Side-chain swaps in a minibinder against an E3 ubiquitin-protein ligase

The surface covered by the binder was one face of a β-sheet, together with two neighbouring loops, on an E3 ubiquitin-protein ligase from Percomorphaceae. It presented aromatic rings and threonines, bordered by charged and polar side chains. The 63-residue minibinder lay against it with its second and third helices. All structures and binding outcomes described here came from computational prediction, and none was measured.

Target sequence, possibly a single domain of the protein: MSFTWQNQSEGASGGRGLDGQSGYNTGAATGGGATAGDPAEDENCPICMDKCTNKKQLKCTHEFCAECLEKSTQVIGPTCPVCKDIFGLIEGDQPDGEMKWTCFPSPLPGFPDCGSITIYYNIQSGVQTKKHSNPGKHYYGLTRTAYLPDNKEGNEVLKLLKKAFDQRLIFTVGTSRTTGKDNQVTWNDIHHKTNMTGGAAGFGYPDDRYLGRVKEELKAKGIV

Starting binder sequence: MKKELIKLARKELKKNAPSLPEQEMFQFLANIVEDNSDKMSSDEAFEALKAVFKMVVKYYESQ

In silico complex, binder last:
Amino acid sequence: MSFTWQNQSEGASGGRGLDGQSGYNTGAATGGGATAGDPAEDENCPICMDKCTNKKQLKCTHEFCAECLEKSTQVIGPTCPVCKDIFGLIEGDQPDGEMKWTCFPSPLPGFPDCGSITIYYNIQSGVQTKKHSNPGKHYYGLTRTAYLPDNKEGNEVLKLLKKAFDQRLIFTVGTSRTTGKDNQVTWNDIHHKTNMTGGAAGFGYPDDRYLGRVKEELKAKGIV
Amino acid sequence: MKKELIKLARKELKKNAPSLPEQEMFQFLANIVEDNSDKMSSDEAFEALKAVFKMVVKYYESQ
Repeated sequence: MSFTWQNQSEGASGGRGLDGQSGYNTGAATGGGATAGDPAEDENCPICMDKCTNKKQLKCTHEFCAECLEKSTQVIGPTCPVCKDIFGLIEGDQPDGEMKWTCFPSPLPGFPDCGSITIYYNIQSGVQTKKHSNPGKHYYGLTRTAYLPDNKEGNEVLKLLKKAFDQRLIFTVGTSRTTGKDNQVTWNDIHHKTNMTGGAAGFGYPDDRYLGRVKEELKAKGIV
Repeated sequence: MKKELIKLARKELKKNAPSLPEQEMFQFLANIVEDNSDKMSSDEAFEALKAVFKMVVKYYESQ
């Protein structure tokens, strides 16, 4: 699965020193590696291990050659290769679609003091792009509903899911786990409650840890 | 198609409500809307879902 990467912000980074074993090291400030807070070669790129060219500092303070960082971003996305801090927008390969929601007074099991939010997703059928596994081939869309409690934490998750949807992270195109058919719109790796009942095993409620788990999944995608 | 779906949902609500609690009725009727969503626009399907759920709320309030 491939994702489209975009830079959203820049941060700061540190370098690694290049060190010889010469006598200058007997009292010299130069040293190998990121020790003493100010490496002897504080201009060194952690990726190529040479002196930084066109130095780029990420918000996390780590520094890289601009070219090395660009190549790293193409491979692992807008993520600091040293500390994993996300410095750009993560986007997925979800096809075009719609996300809507509405509220009802009926509570979900485990949340008796509030109503419920029904989320409605519609992903239209279409033709796969270069972002997908089979460019040029048709894919089949879907409609799905999902449920959240209409309380403070449920509304927080709703806002995060909207961000994830707009970043194309809720669905993907692949093999349906239910039917085994290829070229189907399927859930990505952000878990939803598609049933109002049936507990955790039934993809529904009650499940008192679900809201915490889904927020962690969203945070792993840089969605906070 | 929306009128036909609403008529079906009302029939199924009356048929199954004696044996289903409210949350299971929501889920049952949501499945019907999902199964028929390819026969209408996204906006029509969403409005049908809302109408069906309002029907469920009204029915169980009257019990």

Each variant was built on the running best, initially the starting design, and compared with it. All swaps were in the binder.

The swap F26->Q, in helix 2, made predicted affinity fall sharply. The phenylalanine had rested against target loop residues S106 and M196, whereas the glutamine variant could not be placed reliably on the target. A polar amide was probably a poor substitute for a ring beside the nonpolar methionine.

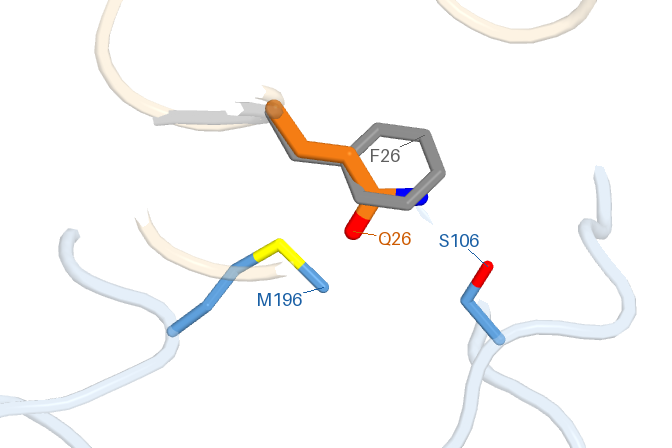
F26->Q laid onto the earlier design's pose near target S106 and M196, with the old side chain in gray, the new one in orange and target residues in blue. Only one of the repeated predictions is pictured each time, with dashes for its possible hydrogen bonds; the discussion ignores those that don't recur across predictions.

F28->L, also in helix 2, was predicted to be advantageous. Neither side chain made a persistent contact with the target, so the contacts did not explain the gain. This variant became the running best, and L28 was carried forward.

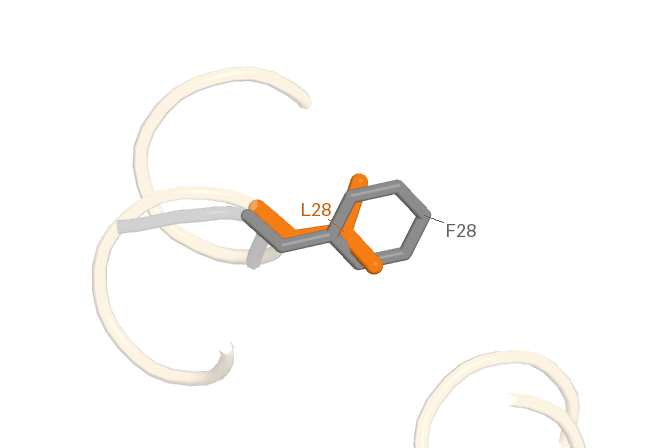
F28->L, with no target residue near enough to be drawn.

Combining E22->N and F26->W in helix 2 with F46->S in helix 3 was predicted to be severely damaging. Binder E22 had hydrogen-bonded to target S106, binder F26 had met target S106 and M196, and binder F46 had lain across target K100, W101, T102 and Y120. No dependable binding arrangement emerged for the variant. Serine could hardly cover the same stretch of sheet as a phenyl ring, but the effects of the three swaps could not be separated.

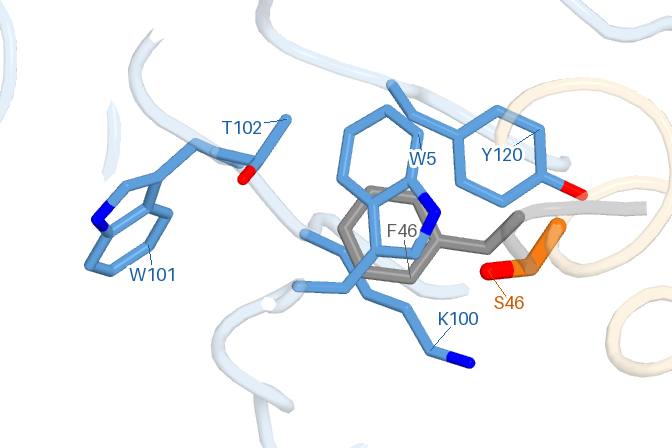
F46->S with target W5, K100, W101, T102 and Y120.

L49->I, in helix 3, was predicted to be tolerated, with essentially no change. Leucine had touched target Y120 and T145; isoleucine kept only T145, while a backbone hydrogen bond appeared between binder S42 and target Y120. Either aliphatic shape seemed adequate here, and the running best retained L49.

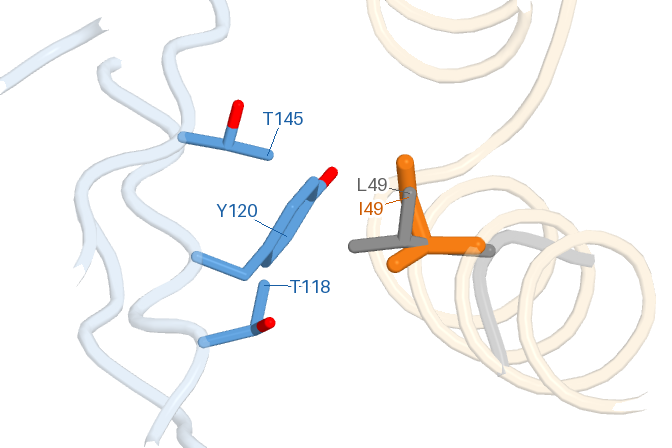
L49->I beside target T118, Y120 and T145.

With E34->K in helix 2 and D43->S and A45->S in helix 3, predicted affinity fell steeply. Binder E34 had leaned on target R144 and hydrogen-bonded to the backbone and side chain of target T145, but lysine only grazed target T143. At binder position 43, serine gave up a salt bridge to target K100 while removing a negative charge near target E98. Position 45 stayed against target Y120. Lost hydrogen bonds and a positive charge near target R144 offered a plausible explanation, though no swap was isolated in this variant.

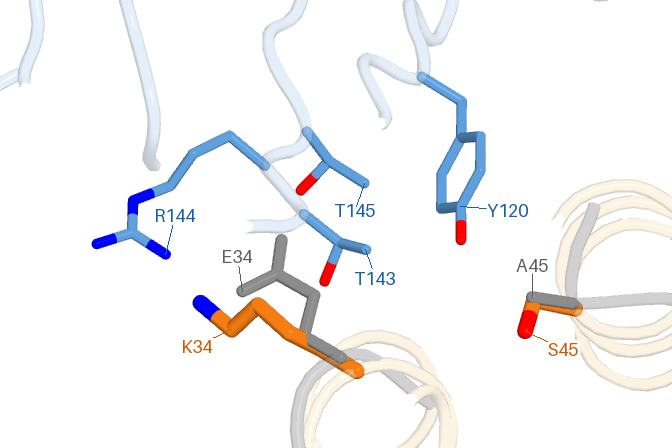
E34->K and A45->S with target Y120, T143, R144 and T145.

Q27->L, in helix 2, was predicted to be highly damaging. Both side chains lay against target N195, but only glutamine hydrogen-bonded to the backbone of target M196. This loop apparently needed a polar partner, since a nonpolar side chain of similar size did not compensate.

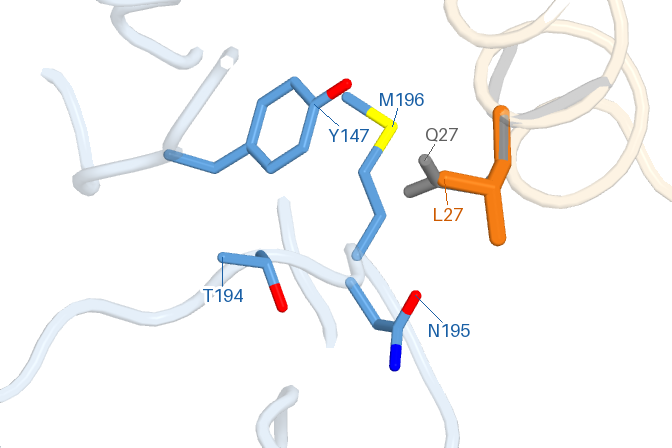
Q27->L near target Y147, T194, N195 and M196.

The single swap F46->Q caused a large fall in predicted affinity. In place of the ring's broad contact with target K100, W101, T102 and Y120, there was no reliably modelled complex. Like the earlier serine-containing variant, this suggested that the patch called for a large nonpolar face, able to cover both the tyrosine ring and the lysine's hydrocarbon stem.

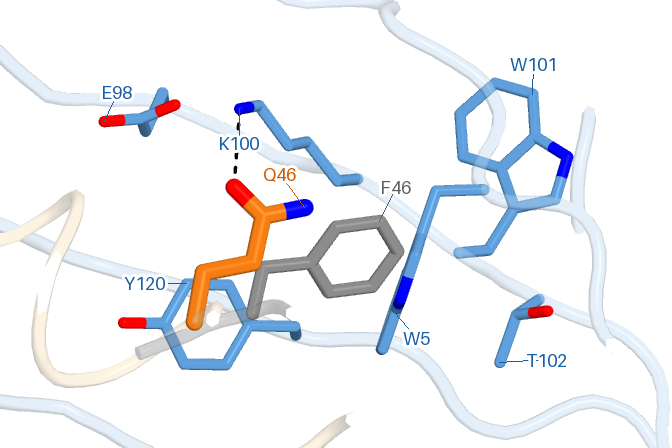
F46->Q among target W5, E98, K100, W101, T102 and Y120.

When F26->W, E34->M and S37->D were made together in helix 2, predicted affinity fell. Tryptophan kept target M196, left S106 and reached target F104, T118 and Y147. Methionine exchanged the glutamate's contact with target R144 and its hydrogen bonds to T145 for packing against target Y120, T143 and T145. Aspartate, like serine, touched and hydrogen-bonded to target T143. The wider nonpolar contact may have failed to repay the lost hydrogen bonds, although any of the swaps could have contributed.

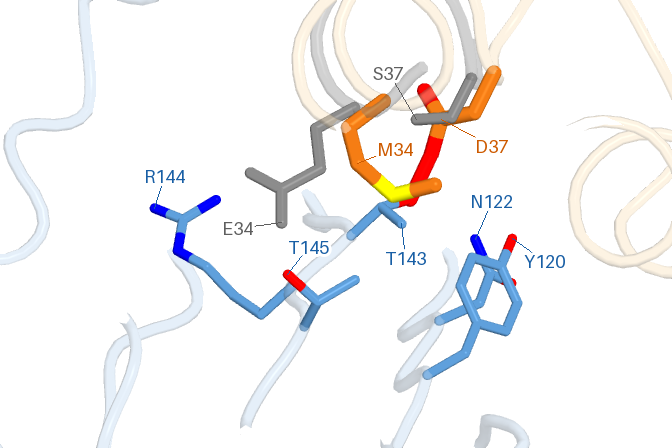
E34->M and S37->D with target Y120, N122, T143, R144 and T145.

A variant carrying Q23->H in helix 2 and K50->E and F53->L in helix 3 was predicted to be strongly damaging. Histidine preserved the hydrogen bond to the target P107 backbone and the contact with M196, but traded target T197 for S106. Binder position 50 left target T102 for a salt bridge with K100, and position 53 kept target F104 but exchanged T118 and Y147 for Y120. The whole binder shifted: its E22 moved from target S106 to F104, and its F26 from target S106 and M196 to F104 and T118. The new salt bridge apparently could not offset this rearrangement.

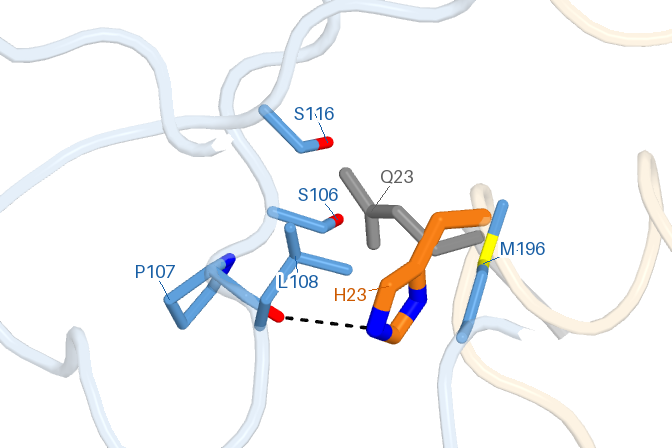
Q23->H, with the old binder laid onto the new pose, near target S106, P107, L108, S116 and M196.

Predicted affinity fell with F53->Y. Phenylalanine had nestled among target F104, T118 and Y147. Tyrosine retained the first two, hydrogen-bonded to Y147 and reached target M196, while binder Q23 lost contact with target T197. Accommodating a hydroxyl in this largely nonpolar site may have cost more than the hydrogen bond returned.

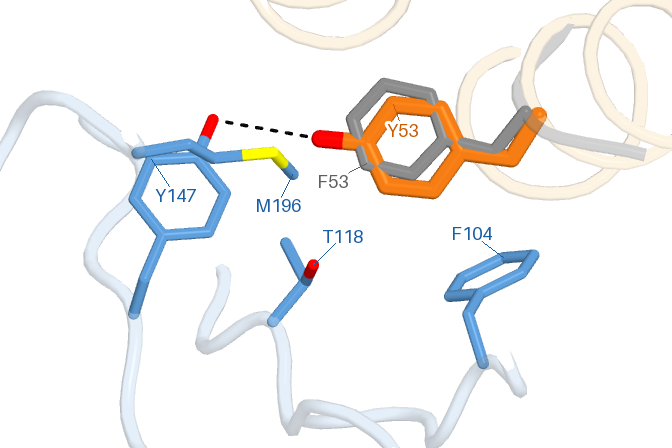
F53->Y among target F104, T118, Y147 and M196.

At the same position, F53->H was predicted to be very damaging. The packing against target F104, T118 and Y147 gave way to an uncertain placement of the binder. Histidine is smaller and more polar than phenylalanine, and together with the tyrosine result this implied that aromatic character alone was insufficient.

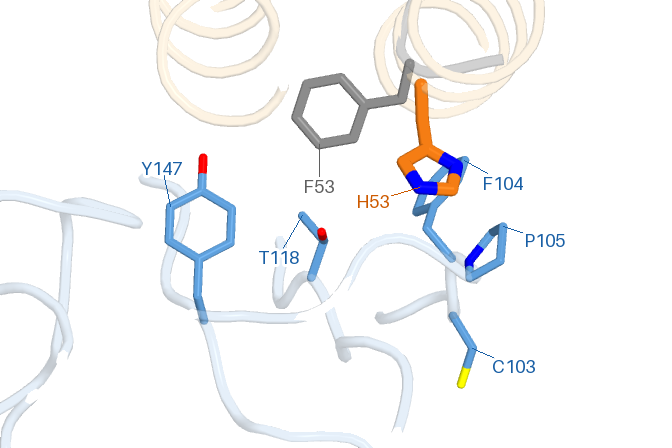
F53->H laid onto the earlier design's pose, with target C103, F104, P105, T118 and Y147.

With A30->G in helix 2 and D43->A and K54->H in helix 3, predicted affinity rose. Binder A30 had only brushed target T145 and Y147, and glycine made no lasting contact. Alanine at position 43 lost the salt bridge to target K100 but removed the like charge beside target E98. Histidine settled against target F104, which lysine had scarcely reached. Binder F26 and V57 also gained contact with that ring, and binder S42 gained a backbone hydrogen bond with target Y120. Better enclosure of target F104 and reduced repulsion may both have helped. All three swaps entered the running best, their individual contributions unresolved.

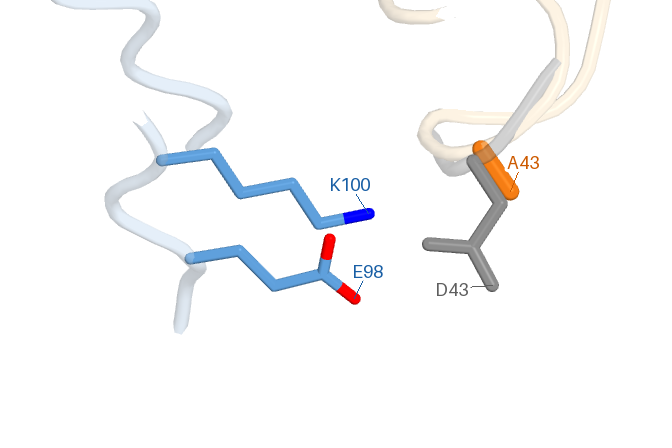
D43->A beside target E98 and K100.

A45->L, in helix 3, sent predicted affinity down sharply. Alanine had sat against target Y120, and with leucine no convincing complex was obtained. The helix probably approached the tyrosine too closely to admit a bulky, branched side chain.

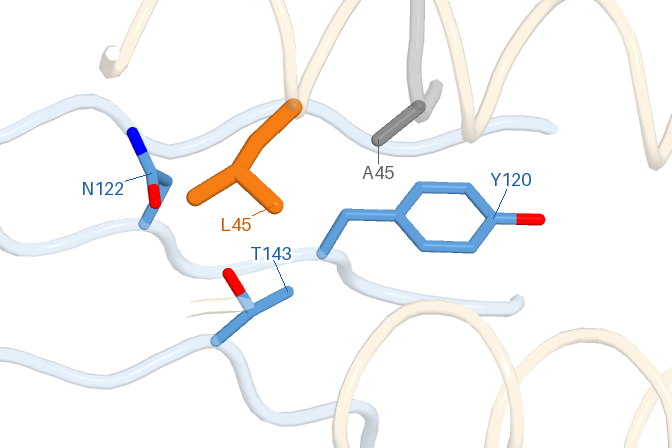
A45->L near target Y120, N122 and T143.

A45->S on its own was predicted to be advantageous. Serine maintained the packing against target Y120 and added a hydrogen bond to it, although binder E34 lost its bond to the target T145 backbone. A small hydroxyl-bearing residue seemed to fit where leucine had not, which also suggested that the earlier combination containing A45->S had suffered from its other swaps. S45 joined the running best.

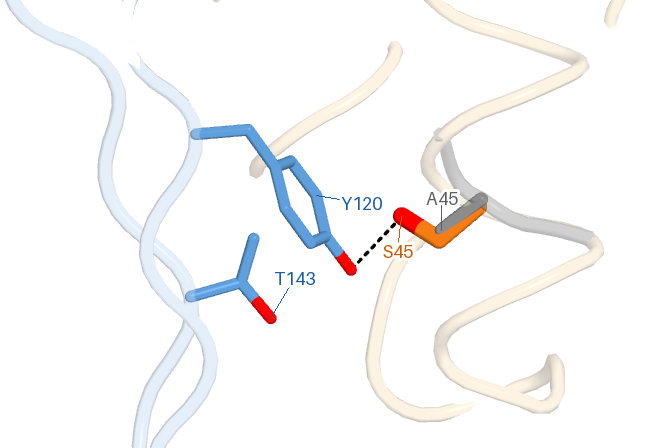
A45->S beside target Y120 and T143.

E22->P, in helix 2, produced a steep fall in predicted affinity. The glutamate's hydrogen bond to target S106 was reduced to a glancing contact. Binder F26 and V57 also lost target F104, and binder S45 lost its hydrogen bond to target Y120. Proline has no polar side-chain group and constrains the backbone, so it may have disturbed how the helices sat on the sheet. The swap was not kept.

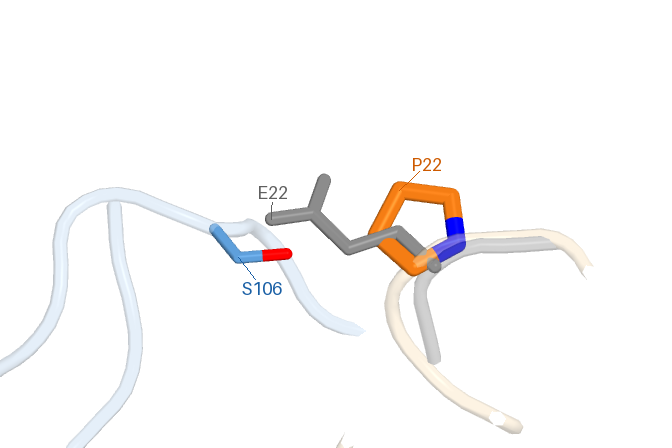
E22->P next to target S106.

The best design overall carried F28->L, A30->G, D43->A, A45->S and K54->H. Its predicted affinity was far above that of the starting design, and its interface was modelled with confidence.

Final binder sequence: MKKELIKLARKELKKNAPSLPEQEMFQLLGNIVEDNSDKMSSAESFEALKAVFHMVVKYYESQ

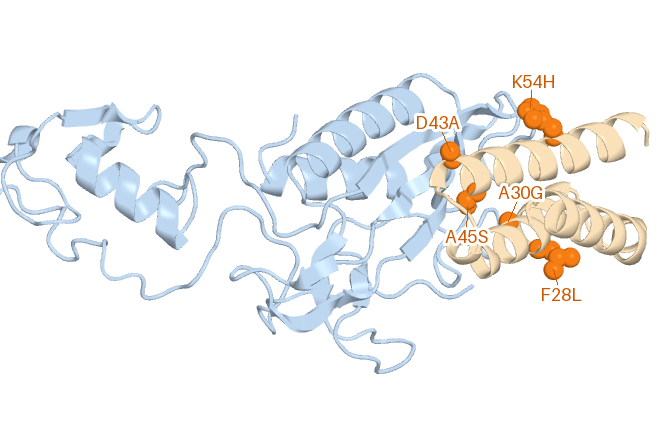
The whole final complex, with the target in pale blue, the binder in pale orange and side chains that differ from the start as orange spheres.

Against this target, the predictions favored an interface built on three binder phenylalanines: F26 against target F104, S106 and M196, F46 across target K100 to T102 and Y120, and F53 against target F104 and T118. Binder H54 and V57 added cover around target F104, and either leucine or isoleucine served at position 49. Around this core, the favored side chains were polar partners: binder E22 for target S106, Q23 for the target P107 backbone, Q27 for the target T194 to M196 loop, E34 for target R144, S37 for target T143, and S42 for target E98. Binder position 45 was best kept small, preferably as a serine able to hydrogen-bond to target Y120. The predictions argued against more polar replacements for the three phenylalanines, leucine at position 27, bulk at 45 and proline at 22. Less certainly, because the evidence came from combined swaps, they also disfavored giving up the glutamate at position 34.